Target, the head-closure protein: MKKAKISKEIIVIIKATKKPVTIEAVLWDKSGRSQGAMGNFLPSSNRRLDYSNCGTGDCPELYIVTLEGDMHVSVGDYVIKGVQGEFYPCKPDIFKATYDFKEEE

Starting nanobody binder, numbered sequentially along its chain: QVQLQESGGGLVQAGGSLRLSCAASGSISSMDWAGWYRQAPGKQREFVAISAGDFTDYAGSVKGRFTISRDNAKNTVYLQMNSLEPEDTAVYYCNVRDGSSHYWGQGTQVTVSA

Modelled complex:
């Protein structure tokens, strides 16, 4: 009988291929259009909008609120809704490299 | 250039209501978003409300009492202020983004007496 490994004493690199999924995403560019789309897409419990700079600078700043803390969303990022309903930001070059999508004209 | 004209400020008793208006004129092409800020004497200017497309947001201290709305055909944004408290006393400023440019109104005084 082969001995069973009952504890994980060795950590190894695993190669894995992600299952194909279709996701929803919204581009963030601080425009009124992106704020409107984001407000419908990203629930209020999962976001924080900071309007303190609207008078003097580029505004608003968008954060995705998670149990692990707030994640800043930079201009040009996509906010992705993951397959389990989690939200996270994705850089535009990474998004374009990893997803097939049609940009709106 | 864009010019903003605020109106609707004044003196009101606590518990009362006021409706502020801000009409944008001049070479405005779109009202990307529009909002309201306020500044009480000796305090920093603070966010009150914003309207961006069909999205609205409010400062916590005014949520449930104030309602922002806008009429894009008239390039006008409104602030309905209900259940006013003396702490709402401030100069209220309209702020509008048209494209990437930001514009401010001159402000309108709101005074809420006890």
């Amino acid at each position: 009988m082969k001995k069973a490994k009952i504890s994980k004493e060795i950590i190894v690199i695993i190669k894995a291929t992600k299952k194909p999924v279709t996701i929803e995403a919204v581009l963030w560019d601080k425009s009124g259009r992106s704020q409107g789309a984001m407000g419908n897409f990203l629930p209020s419990s999962n976001r924080r909008l900071d309007y303190s700079n609207c008078g003097t600078g580029d505004c608003p700043e968008l954060y995705i609120v998670t149990l692990e803390g707030d994640m800043h969303v930079s201009v040009g990022d996509y906010v992705i809704k993951g397959v389990q309903g989690e939200f996270y930001p994705c850089k535009p070059d990474i998004f374009k490299a990893t997803y097939d999508f049609k940009e709106e004209e | 250039q864009v010019q903003l004209q605020e109106s609707g400020g004044g003196l009101v008793q606590a518990g009362g209501s006021l409706r502020l208006s801000c009409a944008a004129s001049g070479s405005i092409s779109s009202m990307d978003w529009a909002g309201w800020y306020r500044q009480a004497p000796g305090k920093q200017r603070e966010f009150v409300a914003i309207s961006a497309g069909d999205f609205t947001d409010y400062a916590g201290s005014v949520k449930g009492r104030f309602t922002i709305s806008r009429d894009n055909a008239k390039n006008t944004v409104y602030l309905q202020m209900n259940s006013l408290e003396p702490e709402d006393t401030a100069v209220y400023y309209c702020n509008v983004r048209d494209g990437s440019s930001h514009y401010w109104g001159q402000g309108t005084q709101v005074t809420v007496s006890a």

All structures and outcomes here are computed predictions, and real binding may differ.

## Variant 1

Problem: Would a binder with D32P and I50L be preferred over the starting design, our first reference?

Solution: No, the reference is predicted to bind far better. Its CDR1 residue D32 touches target S31 and hydrogen-bonds to the backbone of target G32, while I50 in CDR2 rests against target Y51. The variant has no reliable placement on the target. Proline cannot supply aspartate's side-chain hydrogen bond, but either edit could be responsible.

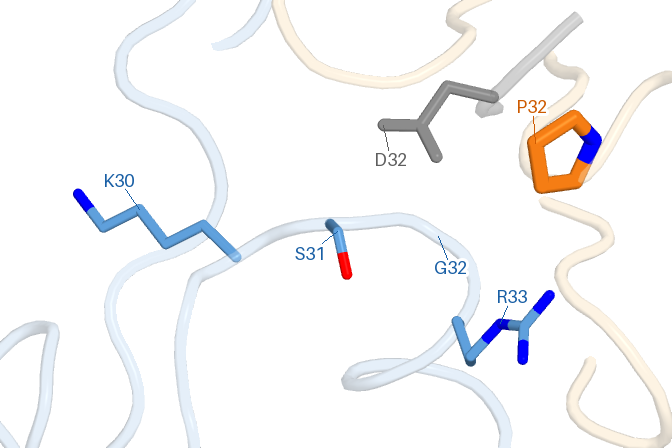
Binder edit D32P near target K30, S31, G32 and R33, with the old side chain gray, the new one orange and target residues blue. Here and below, any dashes link polar atoms that lie close in one sampled model; some don't hold up in repeat predictions, and the text doesn't count them.

## Variant 2

Problem: Does F55S cost us anything in binding?

Solution: Yes, predicted binding falls steeply. Binder F55, in CDR2, lies across target helix residues Q35 and G39 and strand residues R47 and L49. With serine, no convincing complex emerges. A small polar side chain probably cannot cover the surface that the ring spans.

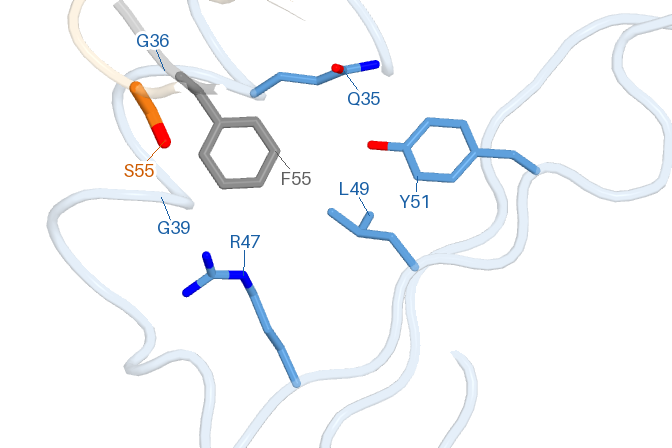
Binder edit F55S beside target Q35, G39, R47 and L49.

## Variant 3

Problem: Suppose I introduce F55Q and D57M. What happens to binding?

Solution: It is expected to decrease sharply. These CDR2 edits remove both the ring that bridges the target's helix and strand and the aspartate that touches and hydrogen-bonds to target Y51. Either loss could matter, and the variant's position is too uncertain to assign new contacts.

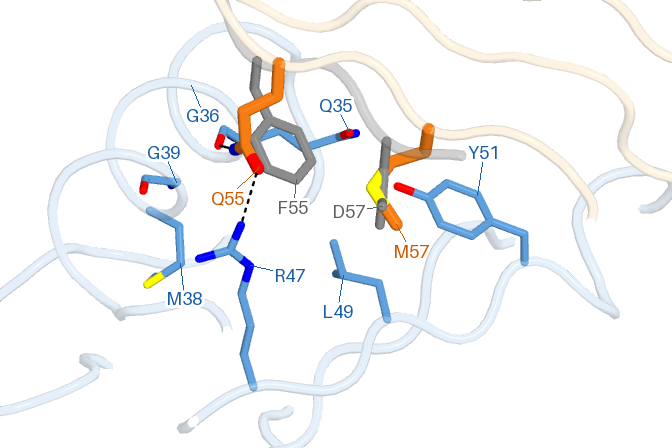
Binder edits F55Q and D57M near target Q35, G39, R47, L49 and Y51.

## Variant 4

Problem: Is D32H with A52Y something I'd regret ordering?

Solution: Probably, since modelled binding gets much worse. The small binder A52, in CDR2, sits against target helix residues G32 and Q35. Tyrosine may crowd that spot, and histidine may disturb the bond from binder D32 to target G32. Neither idea can be checked, as the variant finds no dependable fit.

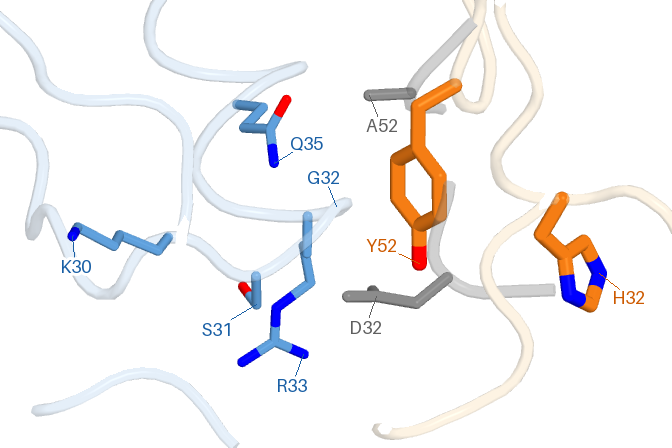
Binder edits D32H and A52Y near target S31, G32, R33 and Q35.

## Variant 5

Problem: Would the A52L variant be preferred over the reference for engaging the target?

Solution: No, the reference binds better in the prediction. Leucine still meets target G32 and Q35, but binder D32 loses touch with target S31, and binder F55 with target R47. The longer, branched side chain seems to keep its own contacts at its neighbours' expense, which suggests limited room against the helix.

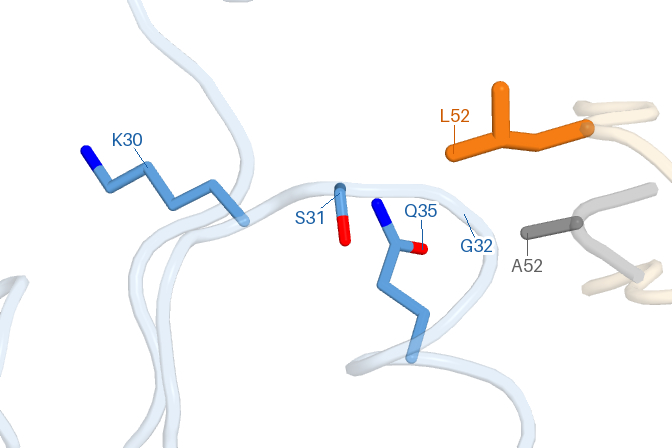
Binder edit A52L with target K30, S31, G32 and Q35.

## Variant 6

Problem: Does F55W cost us any binding?

Solution: Yes, the computed loss is large. Phenylalanine fits against target Q35, G39, R47 and L49, whereas the tryptophan variant cannot be placed with confidence. The larger ring may be hard to accommodate in CDR2 as it stands, though there are no new contacts to confirm this.

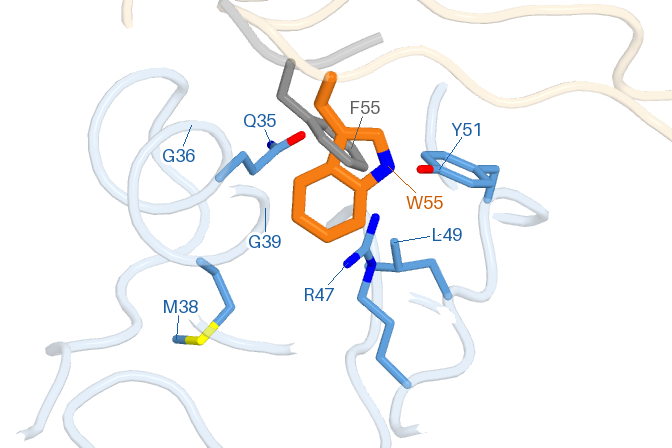
Binder edit F55W among target Q35, G36, G39, R47 and L49.

## Variant 7

Problem: If I introduce D32I, what happens to binding?

Solution: Predicted binding decreases. Isoleucine touches target G32 but gives up aspartate's hydrogen bond there and its contact with target S31. Binder W33 also leaves target C54 and C59, and binder Y37 loses its bond to the backbone of target Y51. Removing a polar anchor appears to shift the wider interface.

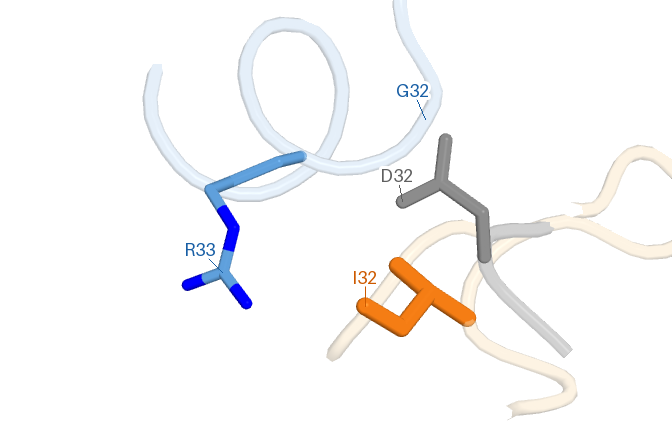
Binder edit D32I near target G32 and R33, with the old binder laid onto the new pose.

## Variant 8

Problem: Would I regret ordering D32N with W33Q?

Solution: Probably, as binding is predicted to weaken. Asparagine resembles aspartate without the charge, yet keeps no lasting hold on the target. Next door in CDR1, glutamine trades tryptophan's packing against target C54 and C59 for a hydrogen bond to target Q35. That bond apparently does not make up for the combined losses.

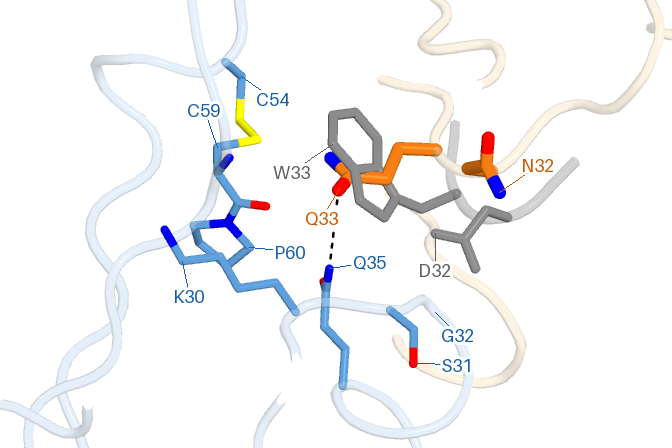
Binder edits D32N and W33Q near target S31, G32, Q35, C54 and C59.

## Variant 9

Problem: Would the N95Y variant be preferred over the reference?

Solution: No, the two are predicted to bind about equally. In CDR3, N95 only grazes target C54, and tyrosine settles against it. Binder W33 gains a hydrogen bond to target Q35, but binder D32 leaves target S31 and binder H102 loses its bond to the backbone of target C54. Gains and losses plausibly cancel, and the starting design remains the reference.

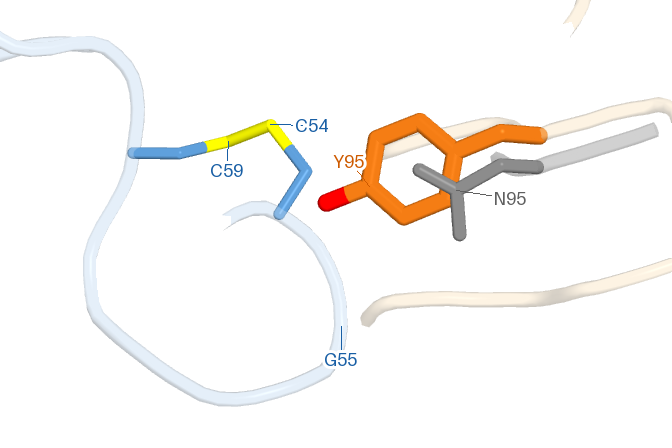
Binder edit N95Y beside target C54, G55 and C59.

## Variant 10

Problem: Does G53Q cost us anything in binding?

Solution: No, it gains predicted binding. Glycine at this CDR2 position hardly reaches target G32. Glutamine lies against target G32 and R33, and its backbone hydrogen-bonds to that of G32. The gain probably reflects both added side-chain packing and a loop better seated against the helix. G53Q is carried forward in the new reference.

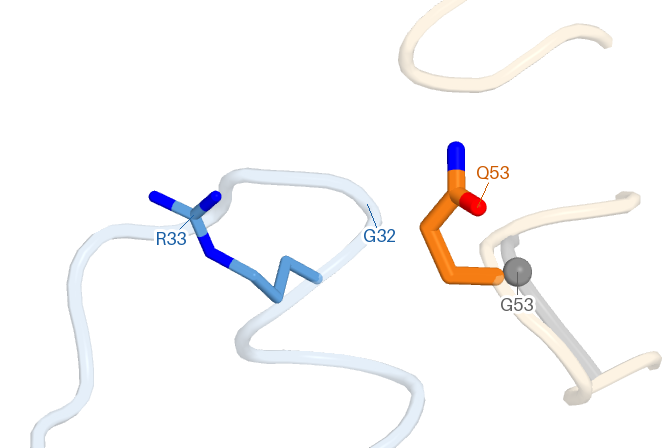
Binder edit G53Q beside target G32 and R33.

## Variant 11

Problem: Suppose I now introduce D32Y. What happens to binding?

Solution: Modelled binding drops sharply. Tyrosine merely brushes target R33, abandoning aspartate's contacts with target S31 and G32. Binder Q53 loses its backbone bond, and binder D57 its packing against target Y51. Binder W33 exchanges target C59 for Q35, and binder R97 gains packing against target K30. The bulky ring seems to force a rearrangement that these new contacts cannot repay.

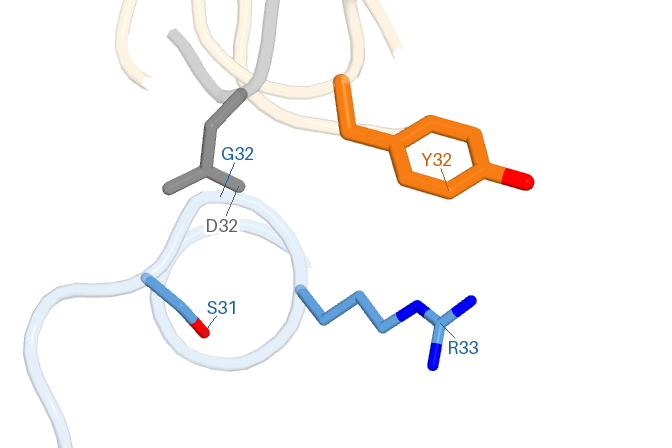
Binder edit D32Y near target S31, G32 and R33.

## Variant 12

Problem: Is D32K with Q53E something I'd regret ordering?

Solution: Probably, because expected binding is far poorer. Both original residues hydrogen-bond to the backbone of target G32, and the variant has no trustworthy bound arrangement. Glutamate might look suited to nearby target R33, but any benefit is hidden when it comes with a charge reversal at binder position 32.

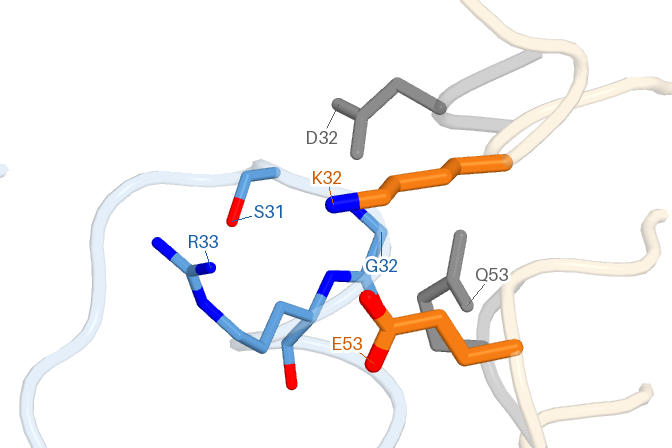
Binder edits D32K and Q53E near target S31, G32 and R33, with the variant laid onto the earlier design's pose.

## Variant 13

Problem: Would the F55P variant engage the target better than the reference?

Solution: No, the prediction strongly favors the reference, where binder F55 covers target Q35, G36, G39, R47 and L49. With proline, the complex is left unresolved. Its small ring folds back onto the backbone, so it likely lacks the reach of an aromatic side chain and may also bend the loop.

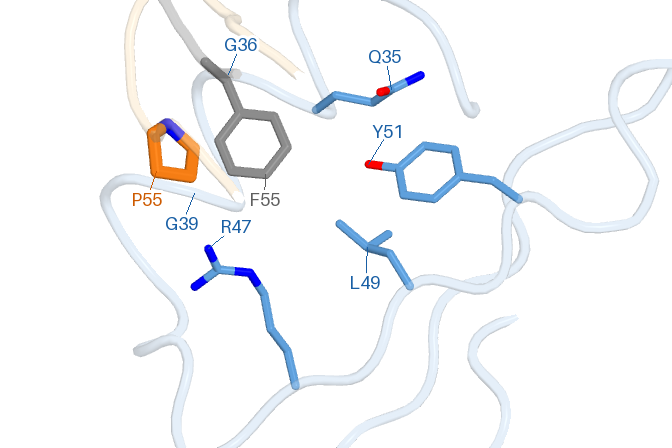
Binder edit F55P among target Q35, G36, G39, R47 and L49.

## Variant 14

Problem: Do A52P and F55W together cost us any binding?

Solution: No, they bring a large predicted gain. Proline keeps alanine's contacts with target G32 and Q35. Tryptophan covers target G36, G39, R47 and L49 but gives up Q35, and the backbone of binder D54 gains a hydrogen bond to target N40.

F55W fares badly in variant 6, which has neither P52 nor Q53, so its effect depends on its surroundings. Proline may stiffen CDR2 in a shape that suits the larger ring, although its contribution is not isolated. Both edits join G53Q in the reference.

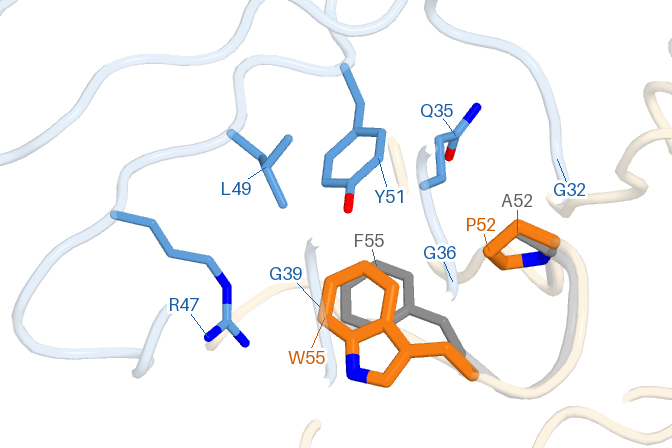
Binder edits A52P and F55W with target G32, Q35, G36, G39, R47 and L49.

## Variant 15

Problem: If I introduce D32L, what happens to binding?

Solution: It is predicted to fall a long way. Binder D32 still touches target S31 and bonds to the backbone of target G32, while the leucine variant yields no credible binding geometry. Leucine branches like aspartate but is nonpolar, suggesting that shape alone is not enough here.

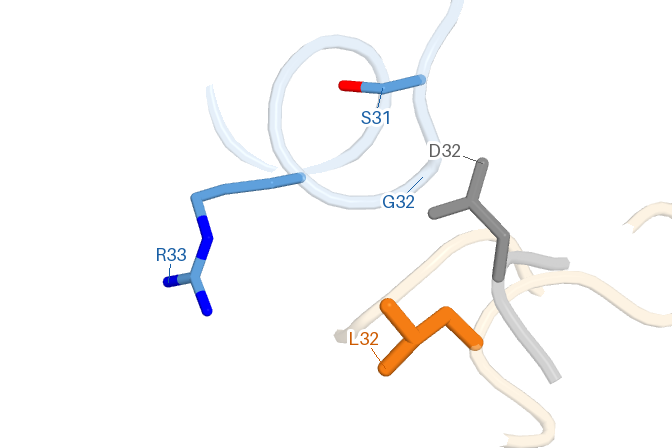
Binder edit D32L near target S31, G32 and R33, with the variant laid onto the earlier design's pose.

## Variant 16

Problem: Would I regret ordering W33I with W55N?

Solution: Probably, as computed binding is much weaker. Binder I33 keeps tryptophan's contact with target G32 but misses C59. Binder N55 touches target G36 and G39 and bonds to the G36 backbone, yet no longer reaches R47 or L49. Binder Y37 and Q53 lose their bonds to the target backbone, and binder D32 leaves target S31. The smaller side chains seem unable to bridge separate parts of the target.

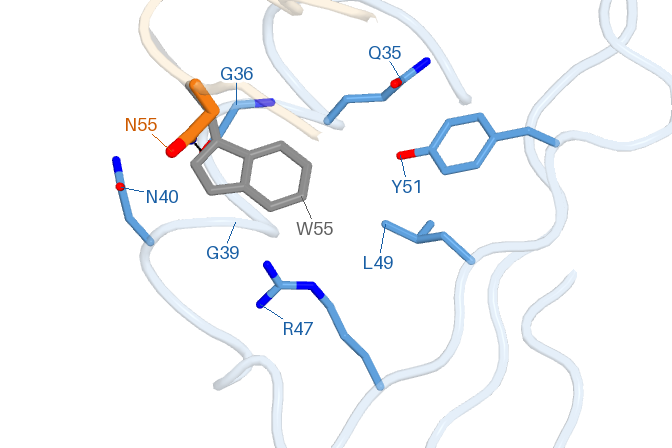
Binder edit W55N near target G36, G39, R47 and L49.

## Variant 17

Problem: Would a variant with W33L and P52F be preferred over the reference?

Solution: No, the reference is expected to bind far better. Its W33 spans target G32 and C59, and its P52 fits against target G32 and Q35. The variant's placement is uncertain. Crowding by phenylalanine would agree with the A52L result, but the lost tryptophan could matter just as much.

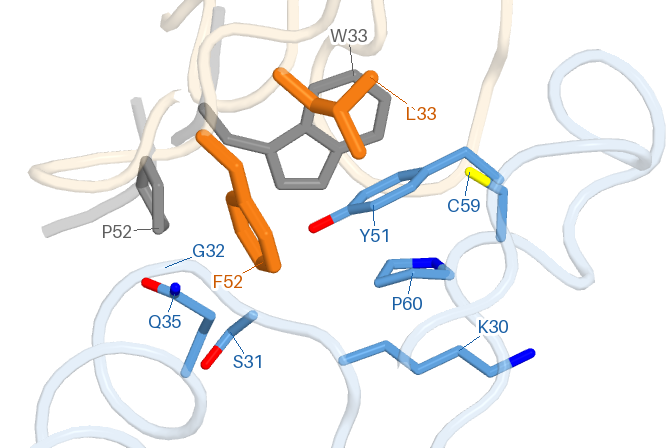
Binder edits W33L and P52F near target G32, Q35, Y51 and C59.

## Variant 18

Problem: Do P52N and Q53P cost us anything in binding?

Solution: Yes, a great deal in the prediction. Binder N52 hydrogen-bonds to target Q35, which binder W55 now also touches. However, P53 keeps none of glutamine's hold on target G32 and R33, binder D32 loses target S31 and G32, and binder D54 loses its bond to target N40. Proline lacks a backbone NH and restricts loop shape, so moving it along by one position may put CDR2 out of register.

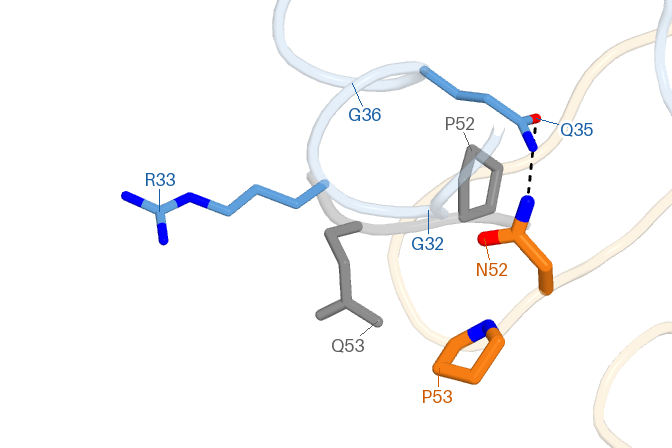
Binder edits P52N and Q53P beside target G32, R33, Q35 and G36.

## Variant 19

Problem: Suppose I introduce W55F. What happens to binding?

Solution: Predicted binding decreases. Phenylalanine retains target G36, G39 and R47 but misses L49, and binder D32 leaves target S31. In CDR3, binder R97 gains a bond to the backbone of target K30 and binder H102 meets target C54 and G55, without restoring the balance. This single edit shows that tryptophan contributes in the loop containing P52 and Q53, plausibly through its longer reach.

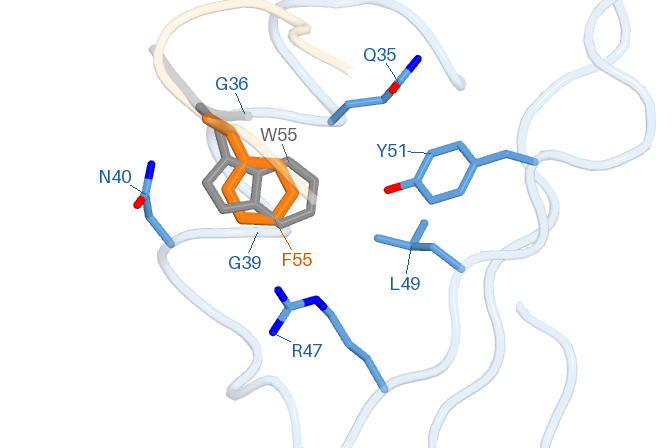
Binder edit W55F among target G36, G39, R47 and L49.

## What the target wants

The best design is variant 14, which carries A52P, G53Q and F55W and is predicted to bind far better than the start.

Its sequence: QVQLQESGGGLVQAGGSLRLSCAASGSISSMDWAGWYRQAPGKQREFVAISPQDWTDYAGSVKGRFTISRDNAKNTVYLQMNSLEPEDTAVYYCNVRDGSSHYWGQGTQVTVSA

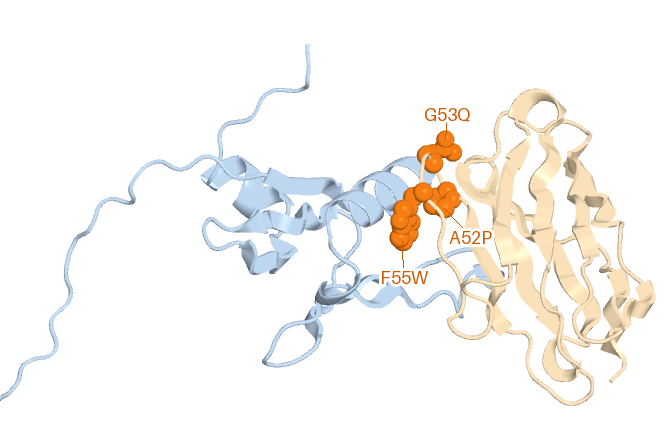
The whole final complex, with the target pale blue, the binder pale orange and the side chains changed by A52P, G53Q and F55W as orange spheres.

The predictions favor a CDR2 that fits closely along the target's helix. That means a compact residue at binder position 52, proline in the best design, and a glutamine at 53 that lies against target G32 and R33 while making a backbone hydrogen bond. Position 55 calls for an aromatic ring reaching from the helix to target R47 and L49. Tryptophan is preferred alongside P52 and Q53, and phenylalanine in the starting loop.

In CDR1, they favor aspartate at 32, bonded to the backbone of target G32, and keeping tryptophan at 33 against target G32 and C59, although W33 is never edited alone. Binder Y37, F47, I50 and D57 gather around target Y51, while binder R97, H102 and W104 hold the target loop from G55 to G57. Alternatives at those positions are largely untested.

The predictions argue against replacing binder D32, adding bulk at 52, putting a nonaromatic residue at 55, or shifting the proline from 52 to 53. They favor edits that add contact while preserving the existing hydrogen bonds to the target's backbone, with CDR2 residues chosen together.